Mutating a nanobody against SETMAR

The target, histone-lysine N-methyltransferase SETMAR from Aculeata, possibly a single domain: MSAAYTKRLEAVFLRCHPKGPKLSFTSAAKYLHKSTQFVKKWVERYKETKNVDDLPNRGLKQSSDIRENKMILRLFEKNPTLSLRKGQAFLARKGINVGITTLKRRLDEHGVKWHST

The starting nanobody: QVQLQESGGGLVQAGGSLRLSCTYSGQISSRLTIGWFRQAPGKERETVATIYVRLGLPQYADAVKGRFTISRDNAKDTVYLEMNSLKPEDTAVYYCASISPSSYGGFEYNWGQGTQVTVSS

Modelled complex:
Amino acid sequence: MSAAYTKRLEAVFLRCHPKGPKLSFTSAAKYLHKSTQFVKKWVERYKETKNVDDLPNRGLKQSSDIRENKMILRLFEKNPTLSLRKGQAFLARKGINVGITTLKRRLDEHGVKWHST
Amino acid sequence: QVQLQESGGGLVQAGGSLRLSCTYSGQISSRLTIGWFRQAPGKERETVATIYVRLGLPQYADAVKGRFTISRDNAKDTVYLEMNSLKPEDTAVYYCASISPSSYGGFEYNWGQGTQVTVSS
Repeated sequence: MSAAYTKRLEAVFLRCHPKGPKLSFTSAAKYLHKSTQFVKKWVERYKETKNVDDLPNRGLKQSSDIRENKMILRLFEKNPTLSLRKGQAFLARKGINVGITTLKRRLDEHGVKWHST
Repeated sequence: QVQLQESGGGLVQAGGSLRLSCTYSGQISSRLTIGWFRQAPGKERETVATIYVRLGLPQYADAVKGRFTISRDNAKDTVYLEMNSLKPEDTAVYYCASISPSSYGGFEYNWGQGTQVTVSS
């Protein structure tokens, strides 16, 4: 997960997550070294879409594609030595059928690394 | 893959004290918050105490303020819950859990297996 994407989720967490500290927009922005507009944007985006993609639903159908993308990214973030082919086989066992090119594109879009064979 | 492991539960008399430990794997900085939740039979799981990792800021449920203390020891990769002045109402399974950014645009909970705390009168 890229550093930019992580800060978007942290903004949401700091401001409005039930288990978070519920900081003001100003305090959350200060701790993230971001503007208050940044925090407002991503809080609003999260409330609308349940994610913080820069362009919601770009190349994805709504919640089902979002769920599949979540599983893909989680797999490679937790297993950084995994090759694309091995990751594809694992996802297929979980019922997620994605081509290697699509898999690579998804990982690149979110700054997630994978092991080249 | 075990990310969180609890220990220290048991049986204790009312008014007694107990310390729970939660050992986590990986870097603490990958998590937004880490802490303790509990569930009594027939009730919903509830927050007990958490630490917002970036600032080390503790938060407590009202029912445990002044009686419980959360702390962490980064050298041992461990989060503690010191429970004092225990009441029968504190009887529950206590879970260590963390909240992390999901790779997909939401939040991910990681749960331990839980440890039983029983407070007898």

The target's site combines helical residues, including L9, E10, F13, Y31 and Y46, with loop residues such as H17, K19 and P21. Numbering runs sequentially along each chain, without an antibody scheme. All structures and outcomes here are computed, and none is measured. Each mutant is built on and compared with the incumbent, the best design so far. Mutations always belong to the binder.

1. What happens to predicted binding with S29→D, at a CDR1 position with no steady target contact? Result: It probably stays level. Aspartate finds no partner either, and the starting design remains the incumbent.

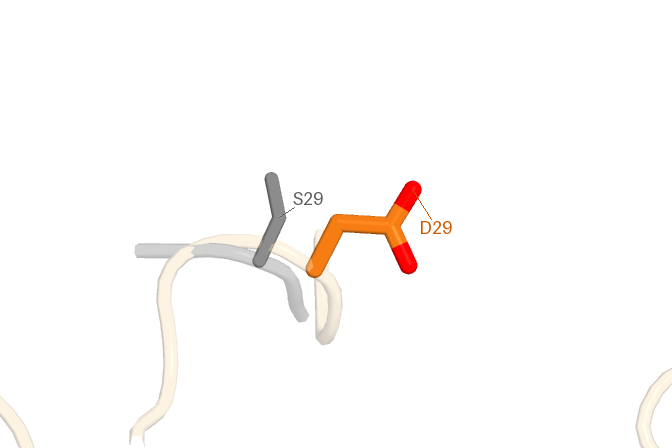
S29→D, with no target residue near enough to draw; close-ups show old side chains in gray, new ones in orange and target residues in blue. Here and below, any dashes link polar atoms that lie close in one sampled model; some don't hold up in repeat predictions, and the text doesn't count them.

2. May I ask whether Y104→E, replacing a CDR3 ring that rests on the target's K70, reduces the predicted hold? Result: No, the modelled hold is about the same, and the incumbent stays. The ring seems dispensable, but the mutant's placement is too uncertain to establish any pairing with the lysine.

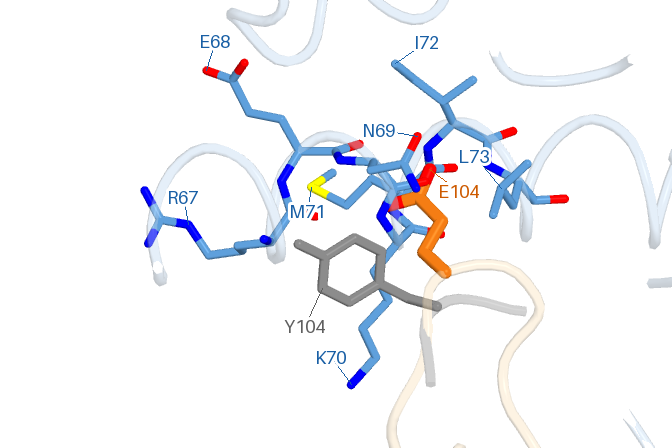
Y104→E beside target K70 and L73.

3. Would Y52→H, R54→F, Y104→H and G105→D together model better or worse? In CDR2, Y52 hydrogen-bonds to target E10 and lies against F13 and L14, while R54 forms a salt bridge with E10. In CDR3, Y104 meets target K70, and the G105 backbone bonds to target Y5. Result: Worse than the incumbent, which stays. No reliable pose emerges. Disturbing both polar partners of E10 may contribute, but no mutation is isolated.

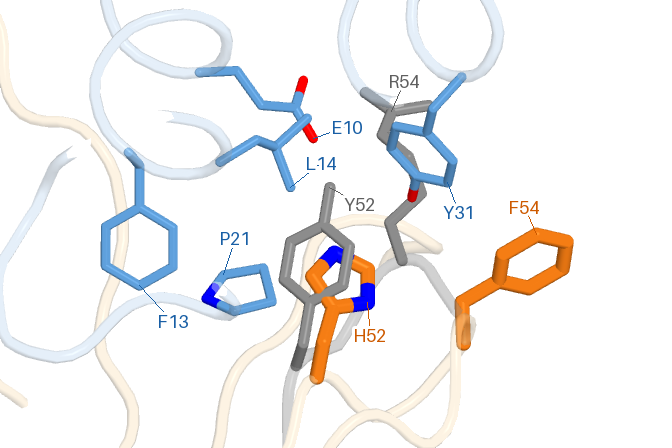
Y52→H and R54→F near target E10, F13 and L14.

4. Could you tell me whether L57→I, where CDR2 grazes target P21, improves predicted affinity? Result: No, predicted affinity is steady, so the mutation is not kept. Isoleucine makes no lasting contact, and there was apparently little to lose.

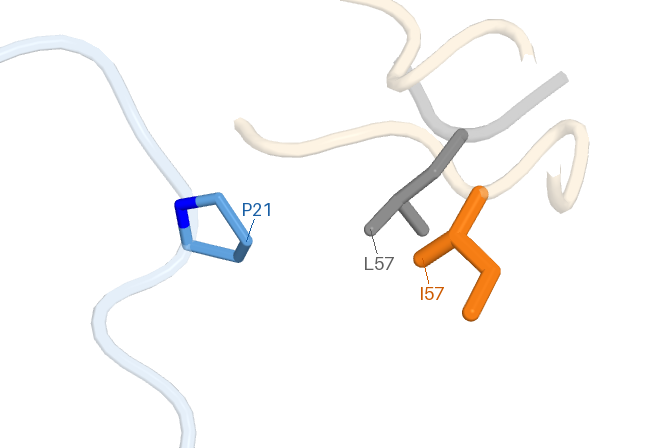
L57→I near target P21.

5. How does modelled binding respond to Y104→F, G106→E and F107→L in CDR3? Y104 rests on target K70, G106 skims target L9, Y46 and K50, and F107 nestles among target L9, V12, F13, H17 and Y46. Result: Binding probably deteriorates, and all three are dropped. The pose is uncertain. Leucine may fill that largely hydrophobic patch less well than phenylalanine, though its partners could share the blame.

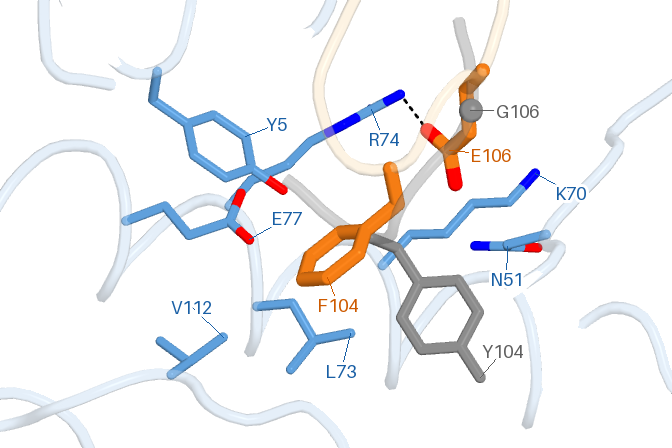
Y104→F and G106→E with target Y5, N51, K70 and R74.

6. Does I99→K, replacing a CDR3 side chain lying against target F13 and K19, loosen the predicted hold? Result: Yes, the modelled hold is reduced, and isoleucine stays. The model cannot place this mutant reliably. Lysine plausibly fails by bringing a charge against a greasy ring and close to another lysine.

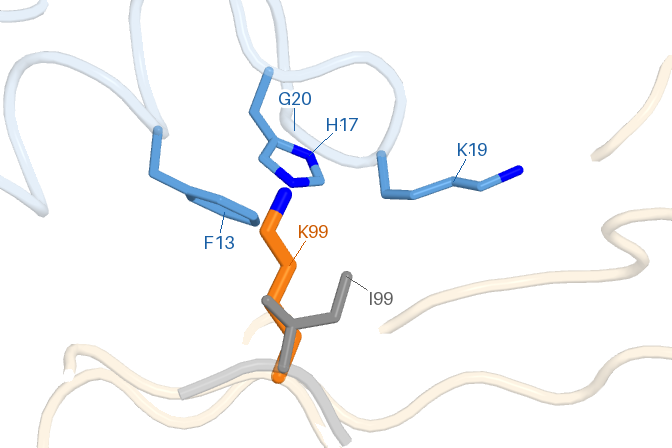
I99→K beside target F13, H17 and K19.

7. Would S103→N, Y104→N, G105→N and F107→E be expected to bind better or worse? S103 brushes target M1 and R74, Y104 meets target K70, G105 bonds to target Y5, and F107 fills the patch around target F13. Result: Worse in the prediction, so none is retained. Without a dependable pose, the cause is an inference: burying glutamate among hydrophobic residues should be costly.

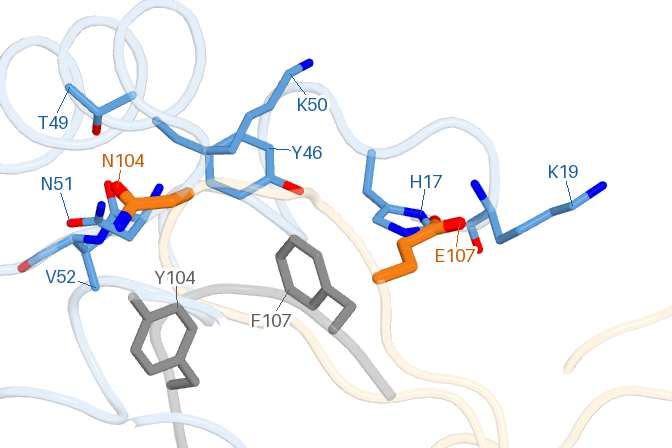
F107→E and Y104→N with target H17, K19 and Y46.

8. Do L32→P, L55→I, L57→F and F107→D improve computed affinity? The binder's L32, in CDR1, touches target E10 and F13. Its L55 leans on target Y31, L57 grazes target P21, and F107 occupies the hydrophobic patch. Result: No, computed affinity drops, and the incumbent stands. The pose is again unresolved. Replacing the F107 ring with an acid is a suspect, as is proline's constraint on CDR1.

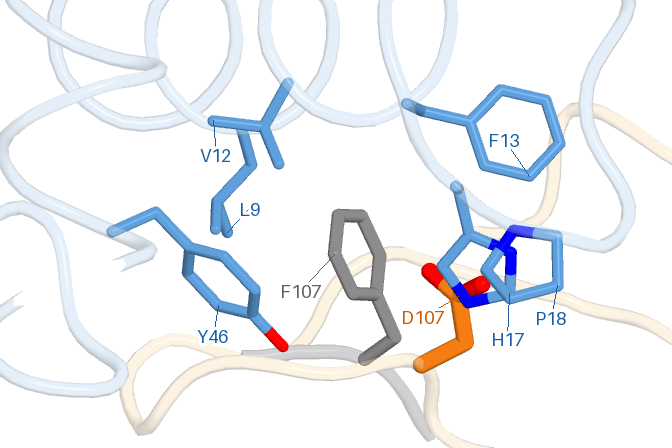
F107→D among target L9, V12, F13, H17 and Y46.

9. What happens to predicted binding with S29→D, T33→Q and Y109→D? S29 has no steady partner, T33 in CDR1 touches target F13, and Y109 in CDR3 lies against target H17 and K19. Result: It probably improves, making this the incumbent. The pose shifts: Q33 keeps F13 and hydrogen-bonds to the K19 backbone, while the binder's framework T47 loses its bond to K19. Neither aspartate makes steady contact. Glutamine's longer reach may help, but the combination earns the credit.

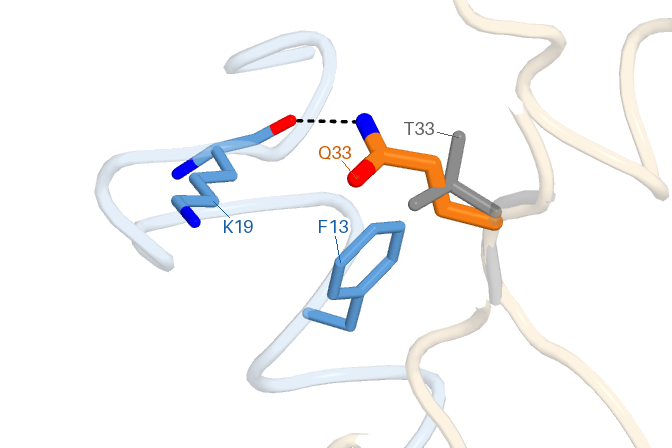
T33→Q with target F13 and K19.

10. Might L55→Y, where CDR2 leans on target Y31, weaken the modelled hold? Result: No, the predicted hold is essentially unaffected, and leucine stays. Tyrosine preserves the packing and adds a hydrogen bond to the Y31 backbone, which evidently is not enough alone.

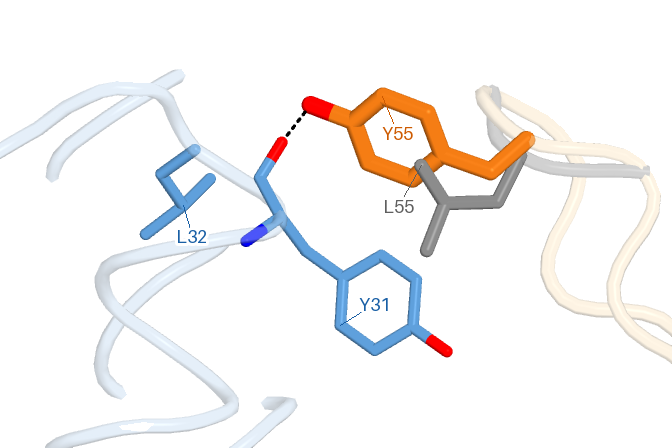
L55→Y beside target Y31 and L32.

11. Would R31→I, R54→P, L55→Y and G106→S model better or worse? The binder's R31 has no steady contact. R54 now pairs with target E10, bonds to the target's Y31 backbone and touches its L32, but sits near its positively charged K7. L55 meets target Y31, and G106 skims target L9 and Y46. Result: Better than the incumbent, and all four carry forward. I31 stays unengaged, P54 only brushes E10, and Y55 packs against Y31 and bonds to its backbone. S106 hydrogen-bonds to Y46, and binder L57 gains target L23. Relieving repulsion from K7 may offset the lost salt bridge, though this is not isolated.

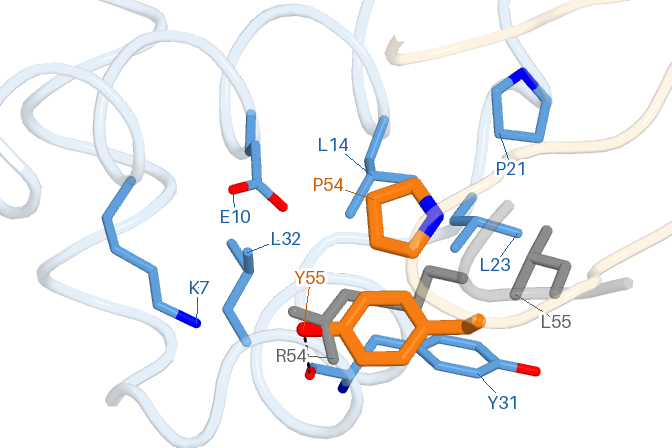
L55→Y and R54→P with target K7, E10, Y31 and L32.

12. Is predicted affinity improved by L57→N, Y104→I and S106→A? L57 lies against target L23 and Y31, Y104 now only skims target K70, L73 and R74, and S106 bonds to target Y46. Result: No, predicted affinity drops, and the mutant is set aside. I104 meets K70, and binder I99 gains target H17, but N57 scarcely reaches Y31 and alanine cannot bond to Y46. Lost hydrophobic packing at 57 is one possible cause.

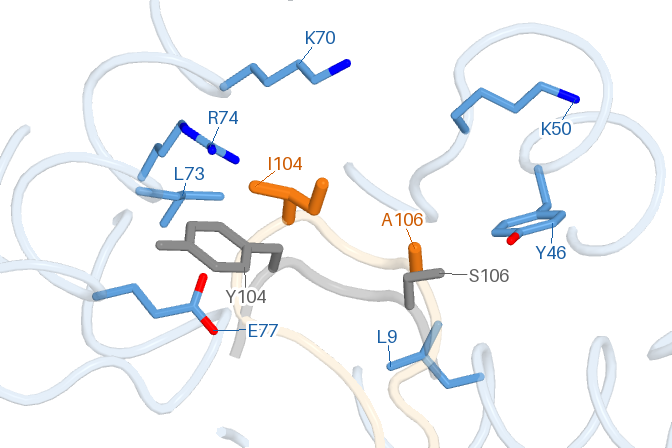
Y104→I and S106→A with target Y46, K50 and K70.

13. What do Y52→W, P101→I, G105→D and F107→Y do to computed binding? Y52 bonds to target E10 and covers F13 and L14. P101 touches target M1 and L9, G105 brushes target Y5 and its surroundings, and F107 fills its patch. Result: Binding probably deteriorates, so the incumbent stays. Y107 adds bonds to the target's L9 and F13 backbones, I101 adds target T6, and D105 rests on Y5. However, W52 loses the E10 hydrogen bond, S106 its Y46 bond, and the binder's framework F37 its contact with target K19. The larger side chains may disturb the fit.

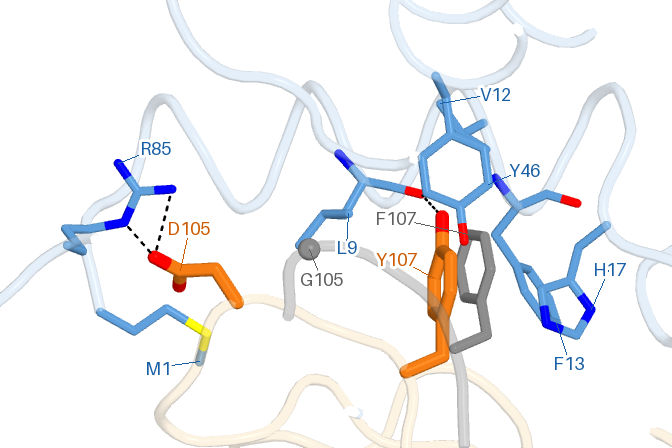
F107→Y and G105→D with target L9, V12, F13, H17 and Y46.

14. Does Y104→F, at a ring that skims target K70, L73 and R74, reduce the predicted hold? Result: No, the modelled hold is about the same, and tyrosine stays. Phenylalanine settles against target N69, K70 and L73, suggesting that extra packing here adds little.

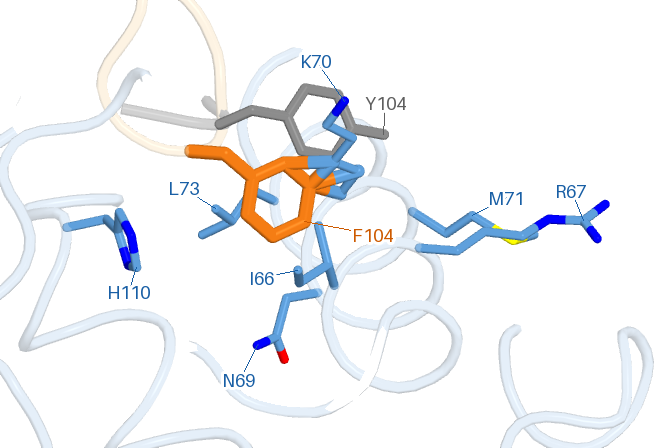
Y104→F near target N69, K70 and L73.

15. Would Y104→D, replacing that same loosely placed ring, be expected to bind better or worse? Result: Better in the prediction, and it becomes the incumbent. Aspartate forms a salt bridge with target K70, although binder S106 loses its bond to target Y46. Charge complementarity is the likely reason. Glutamate was neutral in the starting design, so side-chain length or the surrounding mutations may matter.

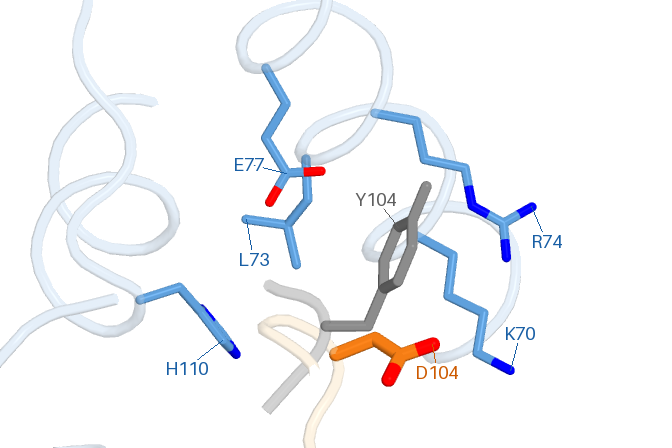
Y104→D with target K70, L73 and R74.

16. Could you say whether P58→I, at a CDR2 position without steady target contact, improves computed affinity? Result: Yes, computed affinity improves, and the mutation is kept. Isoleucine has no steady partner either, and binder L57 loses target L23. The contacts do not explain the gain.

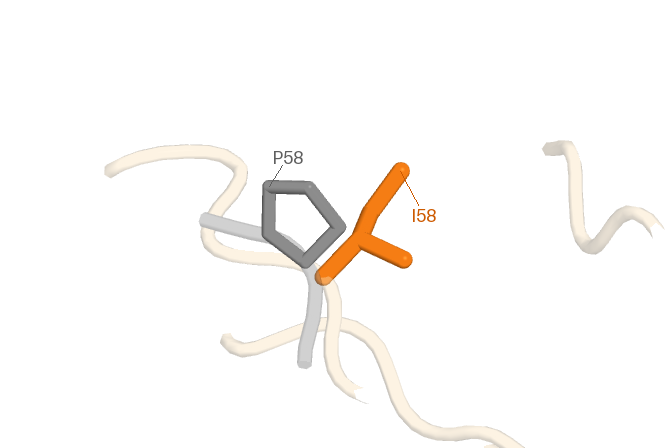
P58→I, with no target residue near enough to draw.

17. What becomes of predicted binding with Q33→D, Y52→I, Y55→W and S102→G? Q33 touches target F13 and bonds to the K19 backbone. Y52 engages target E10, F13 and L14, Y55 holds target Y31, and S102 brushes target M1. Result: It probably deteriorates sharply, and all are discarded. W55 spreads onto target E10, L14 and L32, and binder G105 gains a backbone bond with target V52. Yet D33 and I52, while still touching F13, lose the hydrogen bonds to K19 and E10, which may outweigh those additions.

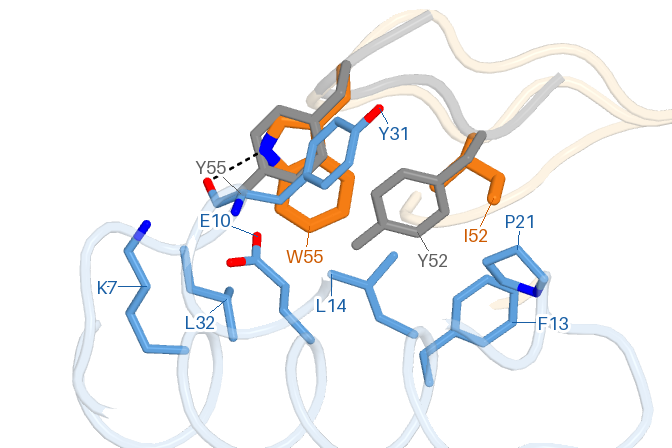
Y55→W and Y52→I with target E10, F13, L14 and Y31.

18. May I ask whether S106→Y, where serine now just skims target L9 and Y46, reduces the predicted hold? Result: Yes, the modelled hold is greatly reduced, and serine stays. Tyrosine lies against target K50 instead. Its bulk probably fits poorly next to binder F107.

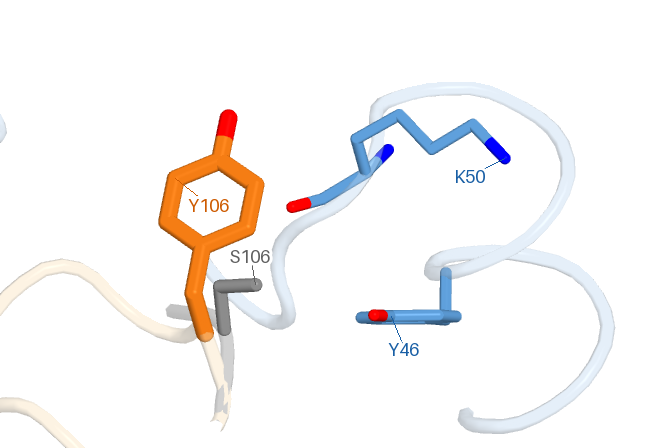
S106→Y beside target Y46 and K50.

The best design overall is mutant 16, predicted to bind far better than the start, with a confidently modelled interface. It carries S29→D, R31→I, T33→Q, R54→P, L55→Y, P58→I, Y104→D, G106→S and Y109→D.

Its sequence: QVQLQESGGGLVQAGGSLRLSCTYSGQIDSILQIGWFRQAPGKERETVATIYVPYGLIQYADAVKGRFTISRDNAKDTVYLEMNSLKPEDTAVYYCASISPSSDGSFEDNWGQGTQVTVSS

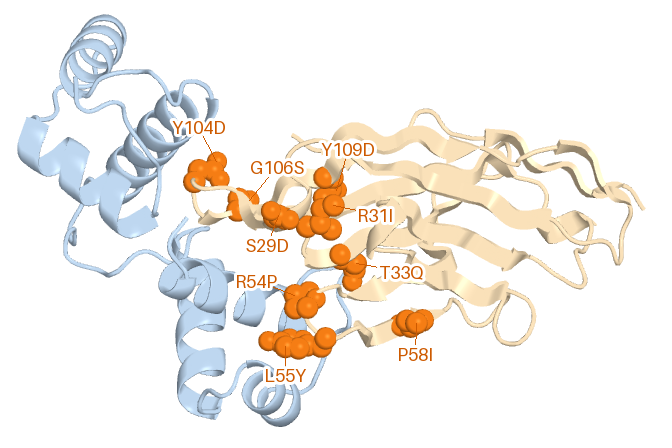
The final complex, with the target pale blue, the binder pale orange and side chains that differ from the start as orange spheres.

What does this target want? The predictions favor hydrophobic cover around its F13: binder F107 against target L9, V12, F13, H17 and Y46, with binder I99 alongside and P101 on target M1 and L9. Every mutant replacing F107 fares worse, though each carries other mutations too.

Around that core, the models favor side chains that both pack and hydrogen-bond: binder Y52 to target E10, Q33 to the target's K19 backbone, and Y55 to its Y31 backbone, although Y55 alone is neutral. Acids appear to suit the target's lysines. Binder D109 pairs with K19 in the final model, and D104 helps when introduced, though its K70 bridge is not among the final contacts.

The predictions argue against lysine at binder position 99, a bulky ring at 106 and, less directly, acids at 107 or loss of the tyrosine at 52. Added contacts alone do not ensure better predicted binding.